# A nanobody against a dirigent protein

The binder covers a patch of strands and a neighbouring loop on a dirigent protein from Nepetoideae, where greasy side chains lie among polar and charged ones.

Target: MARKLMLFHMLMALSMLTARLEARGKFPIVHFIDAMSRPIDLHIRSGGLSSSAQLQPGQDYGMRLKVDDVHSVMSVCGSTFASFNAYEPARDKGYAAVFWRGSYKGFYMSHNKVHWNLVARWEYE

Starting nanobody: QVQLQESGGGLVQAGGSLRLSCTASGRTFNIFAMGWFRQAPGKDREFVAAIRWSSGSTDNAGSVKGRFTISRDNAKNTVYLQMNSLKPEDTAVYYCAASFFKSITDEEWYDYWGQGTQVTVSS

Backbone model:
């Protein structure tokens, strides 16, 4: 009785640990942060699938990736746009997160929210 | 969700003209470009022409440059393809497409497609 119960608990614990490790180790979360005083539209495409979101000032929108390929973004703010790759396997695989901050110059990227690089400026068409 | 409705296809003699129309409906806000692609029997689908929604600037495939003109009516969410000096090799199903992304000559970047309209150019 006690041996069979201990084995059951060990198998349950192993199964839950395995599930956590698989979820933790899949792909980074891509964050989009609206650091402007106006809404930002995002159109995101990967693997033939598209989605869109609108960010409000101060919003941090997290997107967990389902595939390990390039995720392309067209962002619109008023009459301007910015285009960038929000996820690239060669650049971003191995990090827990990729952060994108939309500010008055354009989109800055960071893996740690400490060091930011301007990647895409706002453009007129 | 964007729905595209095409019209204007048909049978025409070589040297003739046709005008195709495509109206977008649904969530059309922020469409970056609309374009025309075509597929002839036994061939891959190919780019014909596209127009950027905001600027109105256009891009045409070399094979139709000078003969086909893409234009738009913003108030009607409609694009047009004026096809002049038609040749038998223009015979194809013509597809309207819409994109939210700035790569406008590559069909992979177009997520929304019409049903296609047949254009047949007889000798």
């Amino acid at each position: 009785m006690a041996r069979k119960l201990m084995l059951f608990h060990m198998l349950m614990a192993l199964s839950m640990l395995t599930a956590r490790l698989e979820a933790r180790g899949k792909f980074p979360i891509v964050h989009f942060i609206d650091a402007m005083s106006r809404p930002i539209d995002l159109h995101i495409r990967s693997g033939g699938l598209s989605s869109s979101a609108q960010l409000q000032p101060g919003q941090d929108y997290g997107m967990r990736l389902k595939v390990d390929d390039v995720h392309s973004v067209m962002s619109v703010c008023g009459s301007t746009f910015a285009s960038f790759n929000a996820y690239e396997p060669a650049r971003d695989k191995g990090y827990a997160a990729v952060f994108w901050r939309g500010s008055y110059k354009g989109f800055y990227m960071s893996h740690n929210k400490v060091h930011w690089n301007l990647v895409a400026r706002w453009e007129y068409e | 969700q964007v729905q595209l409705q095409e019209s204007g296809g048909g049978l025409v003699q070589a040297g003739g003209s046709l005008r195709l129309s495509c109206t977008a409906s649904g969530r059309t806000f922020n469409i970056f470009a609309m374009g025309w692609f075509r597929q002839a029997p036994g061939k891959d689908r190919e780019f014909v022409a596209a127009i950027r929604w905001s600027s109105g600037s256009t891009d045409n495939a070399g094979s139709v440059k000078g003969r086909f003109t893409i234009s738009r009516d913003n108030a009607k969410n409609t694009v047009y393809l004026q096809m002049n000096s038609l040749k038998p090799e223009d015979t194809a199903v013509y597809y309207c497409a819409a994109s939210f992304f700035k790569s406008i000559t590559d069909e992979e970047w177009y997520d929304y497609w019409g049903q296609g309209t047949q254009v047949t150019v007889s000798s």

All structures and binding outcomes here come from computation, with nothing measured. Numbering runs sequentially along each chain, without an antibody scheme. Mutations are always in the binder, and each mutant is compared with its parent, the best design so far.

## Mutant 1

Might F32→M with S54→I be expected to bind more poorly? Yes, far poorer binding is expected. The CDR1 ring of F32 rests against target M74, F81 and E125, while S54 in CDR2 makes a backbone hydrogen bond to E125. The mutant cannot be placed reliably, and either mutation could be responsible.

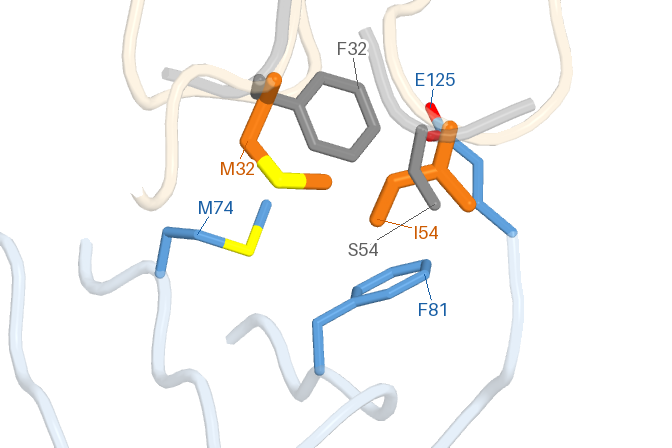
F32→M and S54→I beside target M74, F81 and E125, with old side chains gray, new ones orange and target residues blue. Each close-up shows one of several predicted models, with close polar atoms joined by dashes; the text follows the consensus of the predictions, so the two can differ.

## Mutant 2

How would binding shift with N30→F and K102→R? It would likely weaken greatly. N30 in CDR1 hydrogen-bonds to target D41 and H43, which a phenyl ring cannot do. K102 in CDR3 lies against target M74 and S83. No dependable pose emerges to separate the effects.

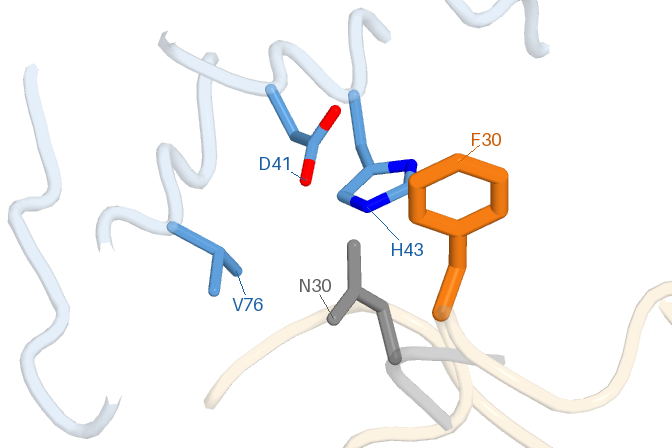
N30→F near target D41, H43 and V76.

## Mutant 3

What is the expected outcome of N30→H, F32→K, S55→T and K102→R? Probably much diminished binding, with an uncertain pose. Lysine brings charge where F32 meets greasy target M74 and F81, a plausible cost. However, N30, K102 and S55, a CDR2 contact for target E125, change too.

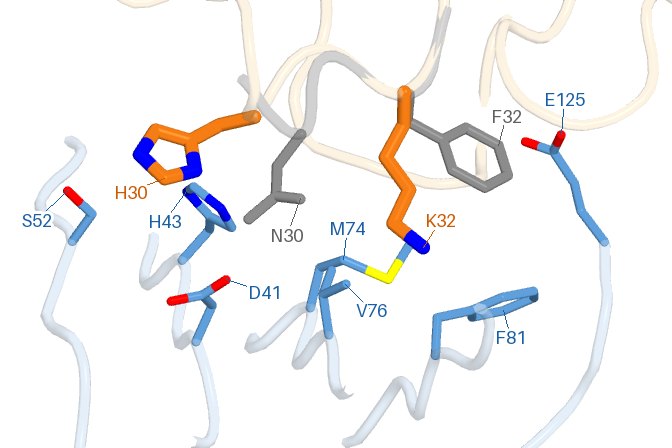
N30→H and F32→K overlaid on the parent's pose, near target D41, H43, M74 and F81.

## Mutant 4

Is F32→Y with F100→Y better, worse or the same as the parent? Worse, by prediction. Both rings gain a hydroxyl: F32 beside target M74 and F81, and F100, in CDR3, against target H43. With no trustworthy pose, the contacts cannot say which matters.

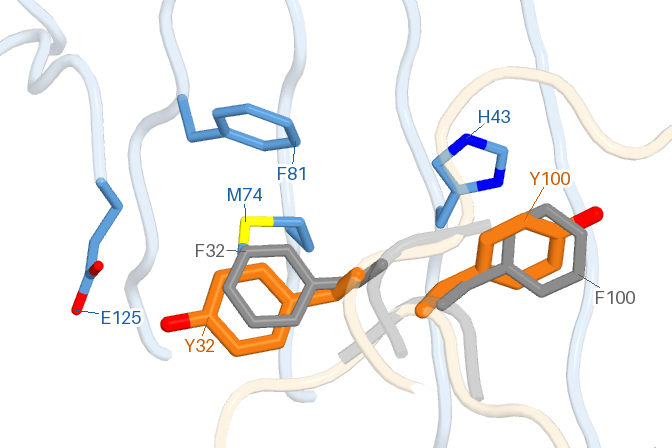
F32→Y and F100→Y with target H43, M74, F81 and E125.

## Mutant 5

Would F100→L hurt how this binder sticks? Yes, it is predicted to hurt badly, leaving no settled pose. Leucine is still hydrophobic, so this lone mutation suggests that target H43 favors a flat aromatic partner.

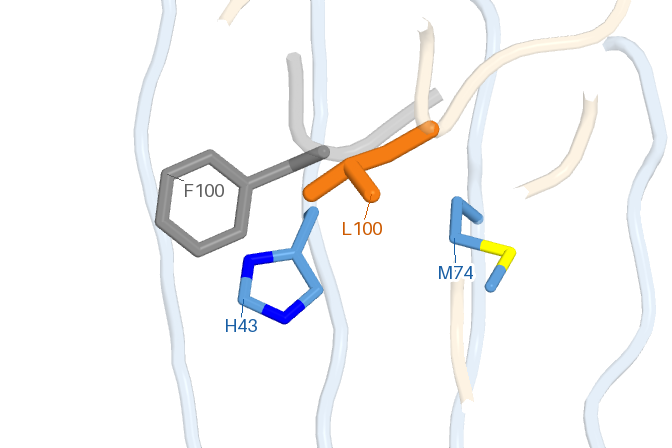
F100→L near target H43 and M74.

## Mutant 6

What do N30→S, S55→T, F100→M and F101→W do to affinity? Predicted affinity drops sharply, and the placement is doubtful. F101 in CDR3 nestles against target H43, I44, R45 and M74, where tryptophan may be too large. Losing the ring at 100 or the amide at 30 could also explain the drop.

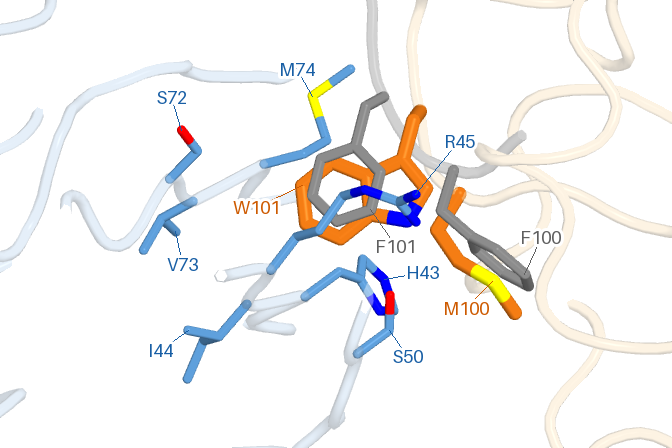
F101→W and F100→M near target H43, I44, R45 and M74.

## Mutant 7

Might S54→R with K102→S be expected to bind more poorly? No; binding should be similar. R54 gives up serine's contact with target E125 and hydrogen-bonds to the backbone of target G78. The short S102 only grazes target M74 and S83. A gain may offset a loss, and the parent stays.

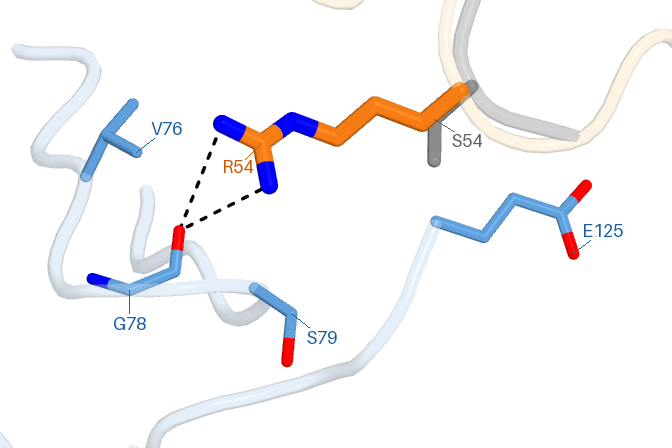
S54→R near target G78, S79 and E125.

## Mutant 8

How would binding shift with D111→Y? It would likely weaken greatly. D111 in CDR3 forms a salt bridge with target R45 and a hydrogen bond to target S50. Tyrosine removes the charge and adds bulk, and without a reliable pose this mutant cannot distinguish those causes.

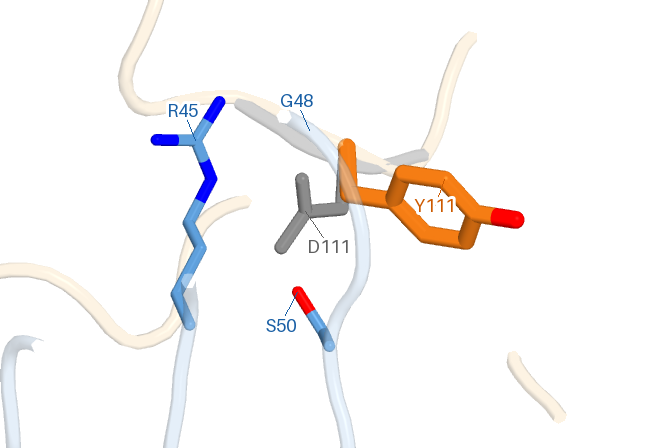
D111→Y overlaid on the parent's pose, near target R45, G48 and S50.

## Mutant 9

What is the expected outcome of N30→G, W53→R, S54→R and K102→S? Probably much diminished binding, with no clear placement. The last two were neutral together, which points toward the first two. Glycine loses N30's side-chain bonding to target D41 and H43, whereas W53 in CDR2 only brushes target E125.

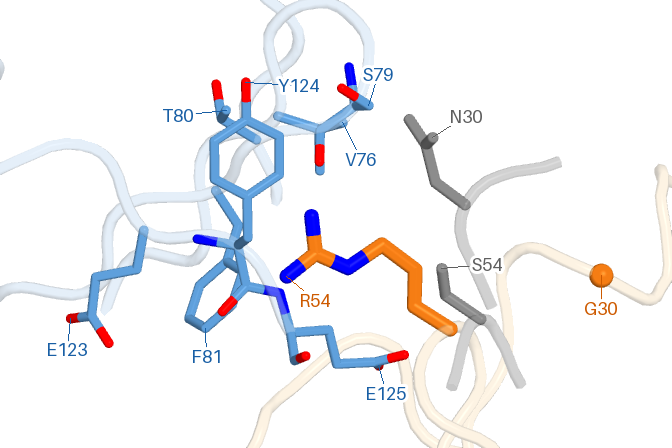
S54→R and N30→G overlaid on the parent's pose, near target V76, S79, F81 and E125.

## Mutant 10

How does the mutant with R27→N, W53→Y, E108→V and W109→H compare with the parent? It is predicted to be far worse, its pose unresolved. R27 and W53 make little contact. In CDR3, E108 bonds to target R45 through its backbone, and W109 lies against target R45 and S72. Shrinking that broad ring is one possible cause.

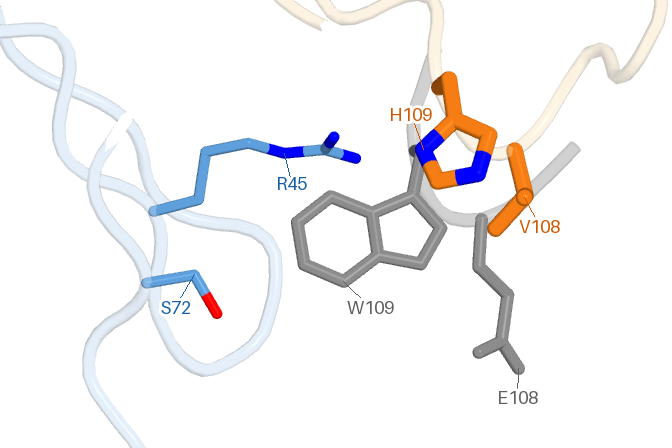
W109→H and E108→V near target R45 and S72.

## Mutant 11

Would F101→L hurt binding? Yes, severely, according to the model, which finds no convincing pose. Leucine probably cannot fill the space that phenylalanine occupies among target H43, I44, R45 and M74.

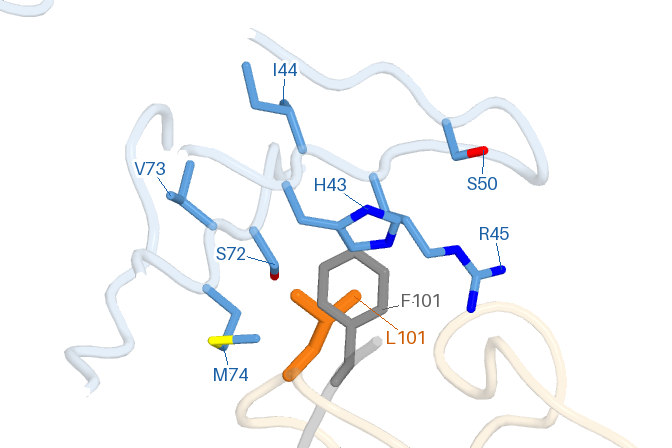
F101→L amid target H43, I44, R45 and M74.

## Mutant 12

What do F100→Y and E108→Y do to affinity? Predicted affinity increases. Y100 still rests on target H43. Y108 keeps the backbone bond to target R45, adds packing against R45 and G48, and hydrogen-bonds to the backbone of G47. Binder S54 loses its backbone bond to target E125.

The new contacts suggest Y108 drives the gain, though neither mutation is tested alone. Tolerance of Y100 here also casts suspicion on F32→Y in mutant 4. This mutant becomes the parent.

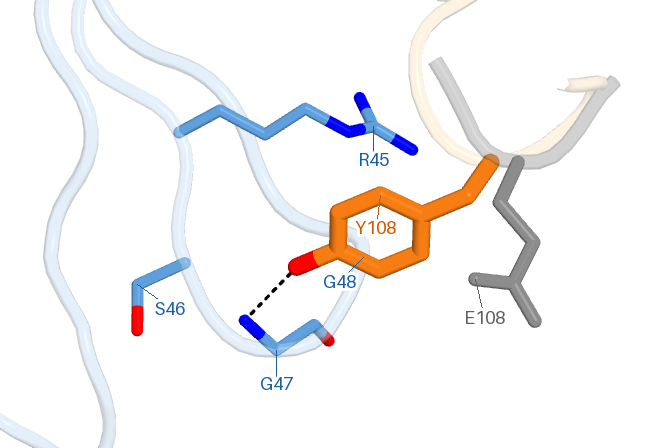
E108→Y beside target R45, S46, G47 and G48.

## Mutant 13

Might N30→G, S54→R, K102→S and Y108→K be expected to bind more poorly? Yes, far poorer binding is expected, without a credible pose. Lysine replaces the ring beside target R45 with a like charge, and glycine again removes the amide that bonds to target D41 and H43. Either could be costly.

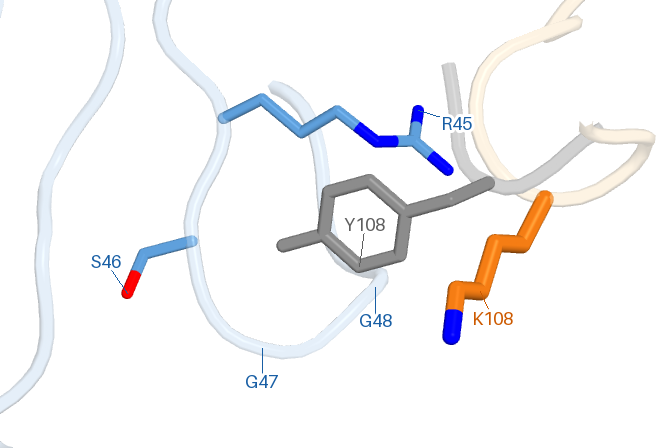
Y108→K beside target R45, S46, G47 and G48.

## Mutant 14

How would binding shift with S54→R alone? It would probably strengthen. R54 keeps serine's packing against target E125 and restores the backbone hydrogen bond, although binder S55 loses its bond to E125. Positive charge may suit this acidic neighbour, but no salt bridge appears. K102→S may have masked a benefit in mutant 7, though that parent differed. R54 is carried forward.

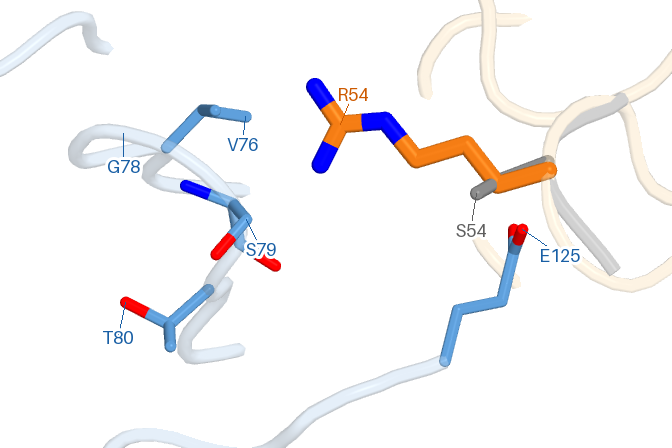
S54→R near target G78, S79, T80 and E125.

## Mutant 15

What is the expected outcome of F29→H, S57→N, E107→T and D111→T? Probably improved binding. T111 keeps the hydrogen bond to target S50 but loses the salt bridge with R45, suggesting that tyrosine's bulk was the trouble in mutant 8.

H29 in CDR1 just reaches target D41, positions 57 and 107 make no lasting contact, and binder K102 gains packing against target F81. These small changes do not clearly explain the gain. All four mutations pass to the new parent.

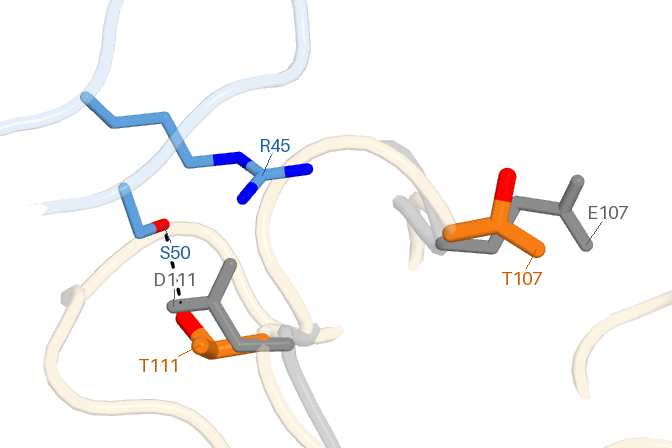
D111→T and E107→T with target R45 and S50.

## Mutant 16

Is the mutant with R52→L, S55→V, Y100→L and Y108→R better, worse or the same? Far worse, by prediction, and its position is uncertain. In this parent, R52 and S55 in CDR2 both touch target E125, and both turn greasy. Leucine at 100 was already costly alone, and R108 may repel target R45.

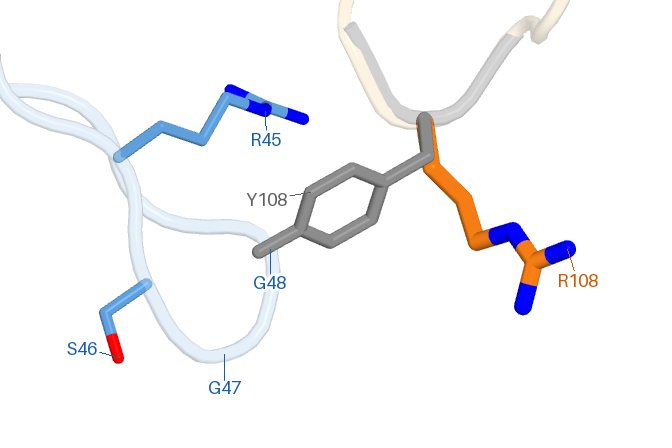
Y108→R overlaid on the parent's pose, near target R45, G47 and G48.

## Mutant 17

Would F32→Y, R54→E, S55→R and Y108→Q hurt binding? Yes, they are predicted to hurt badly, and no firm pose remains. The parent's R54 now touches target S79 and bonds to its backbone, as well as to E125, which glutamate might repel. Q108 lacks the ring against target R45 and G48, and the suspect Y32 returns, so blame cannot be assigned.

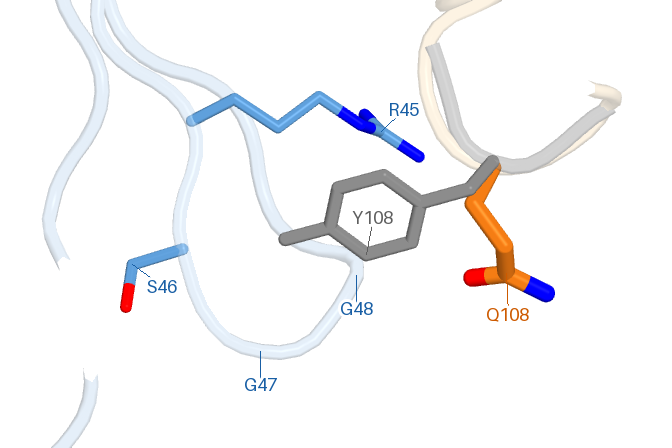
Y108→Q overlaid on the parent's pose, near target R45, G47 and G48.

## What this target wants

The best design is mutant 15, which carries F29→H, S54→R, S57→N, F100→Y, E107→T, E108→Y and D111→T. It is predicted to bind far better than the start, with a confidently modelled interface.

Final nanobody: QVQLQESGGGLVQAGGSLRLSCTASGRTHNIFAMGWFRQAPGKDREFVAAIRWRSGNTDNAGSVKGRFTISRDNAKNTVYLQMNSLKPEDTAVYYCAASYFKSITDTYWYTYWGQGTQVTVSS

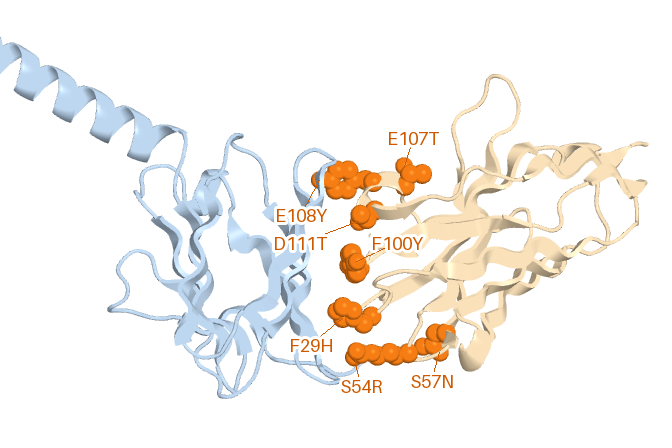
The final complex, with the target pale blue, the binder pale orange and side chains that differ from the start as orange spheres.

The predictions favor an aromatic CDR3 over target H43, R45 and M74: phenylalanine or tyrosine at 100, phenylalanine at 101 and tyrosine at 108, reaching the G47–G48 loop. They also favor arginine at 54, near target S79 and E125, and a small hydrogen-bonding residue at 111 for target S50, with no need for charge.

Binder N30, F32, S55, K102 and W109 look worth keeping, as do R52's contacts with target E125, though these positions change only alongside others. The clearest predicted things to avoid are leucine at 100 or 101 and a bulky ring at 111. Positive charge at 108, beside target R45, is a less certain risk.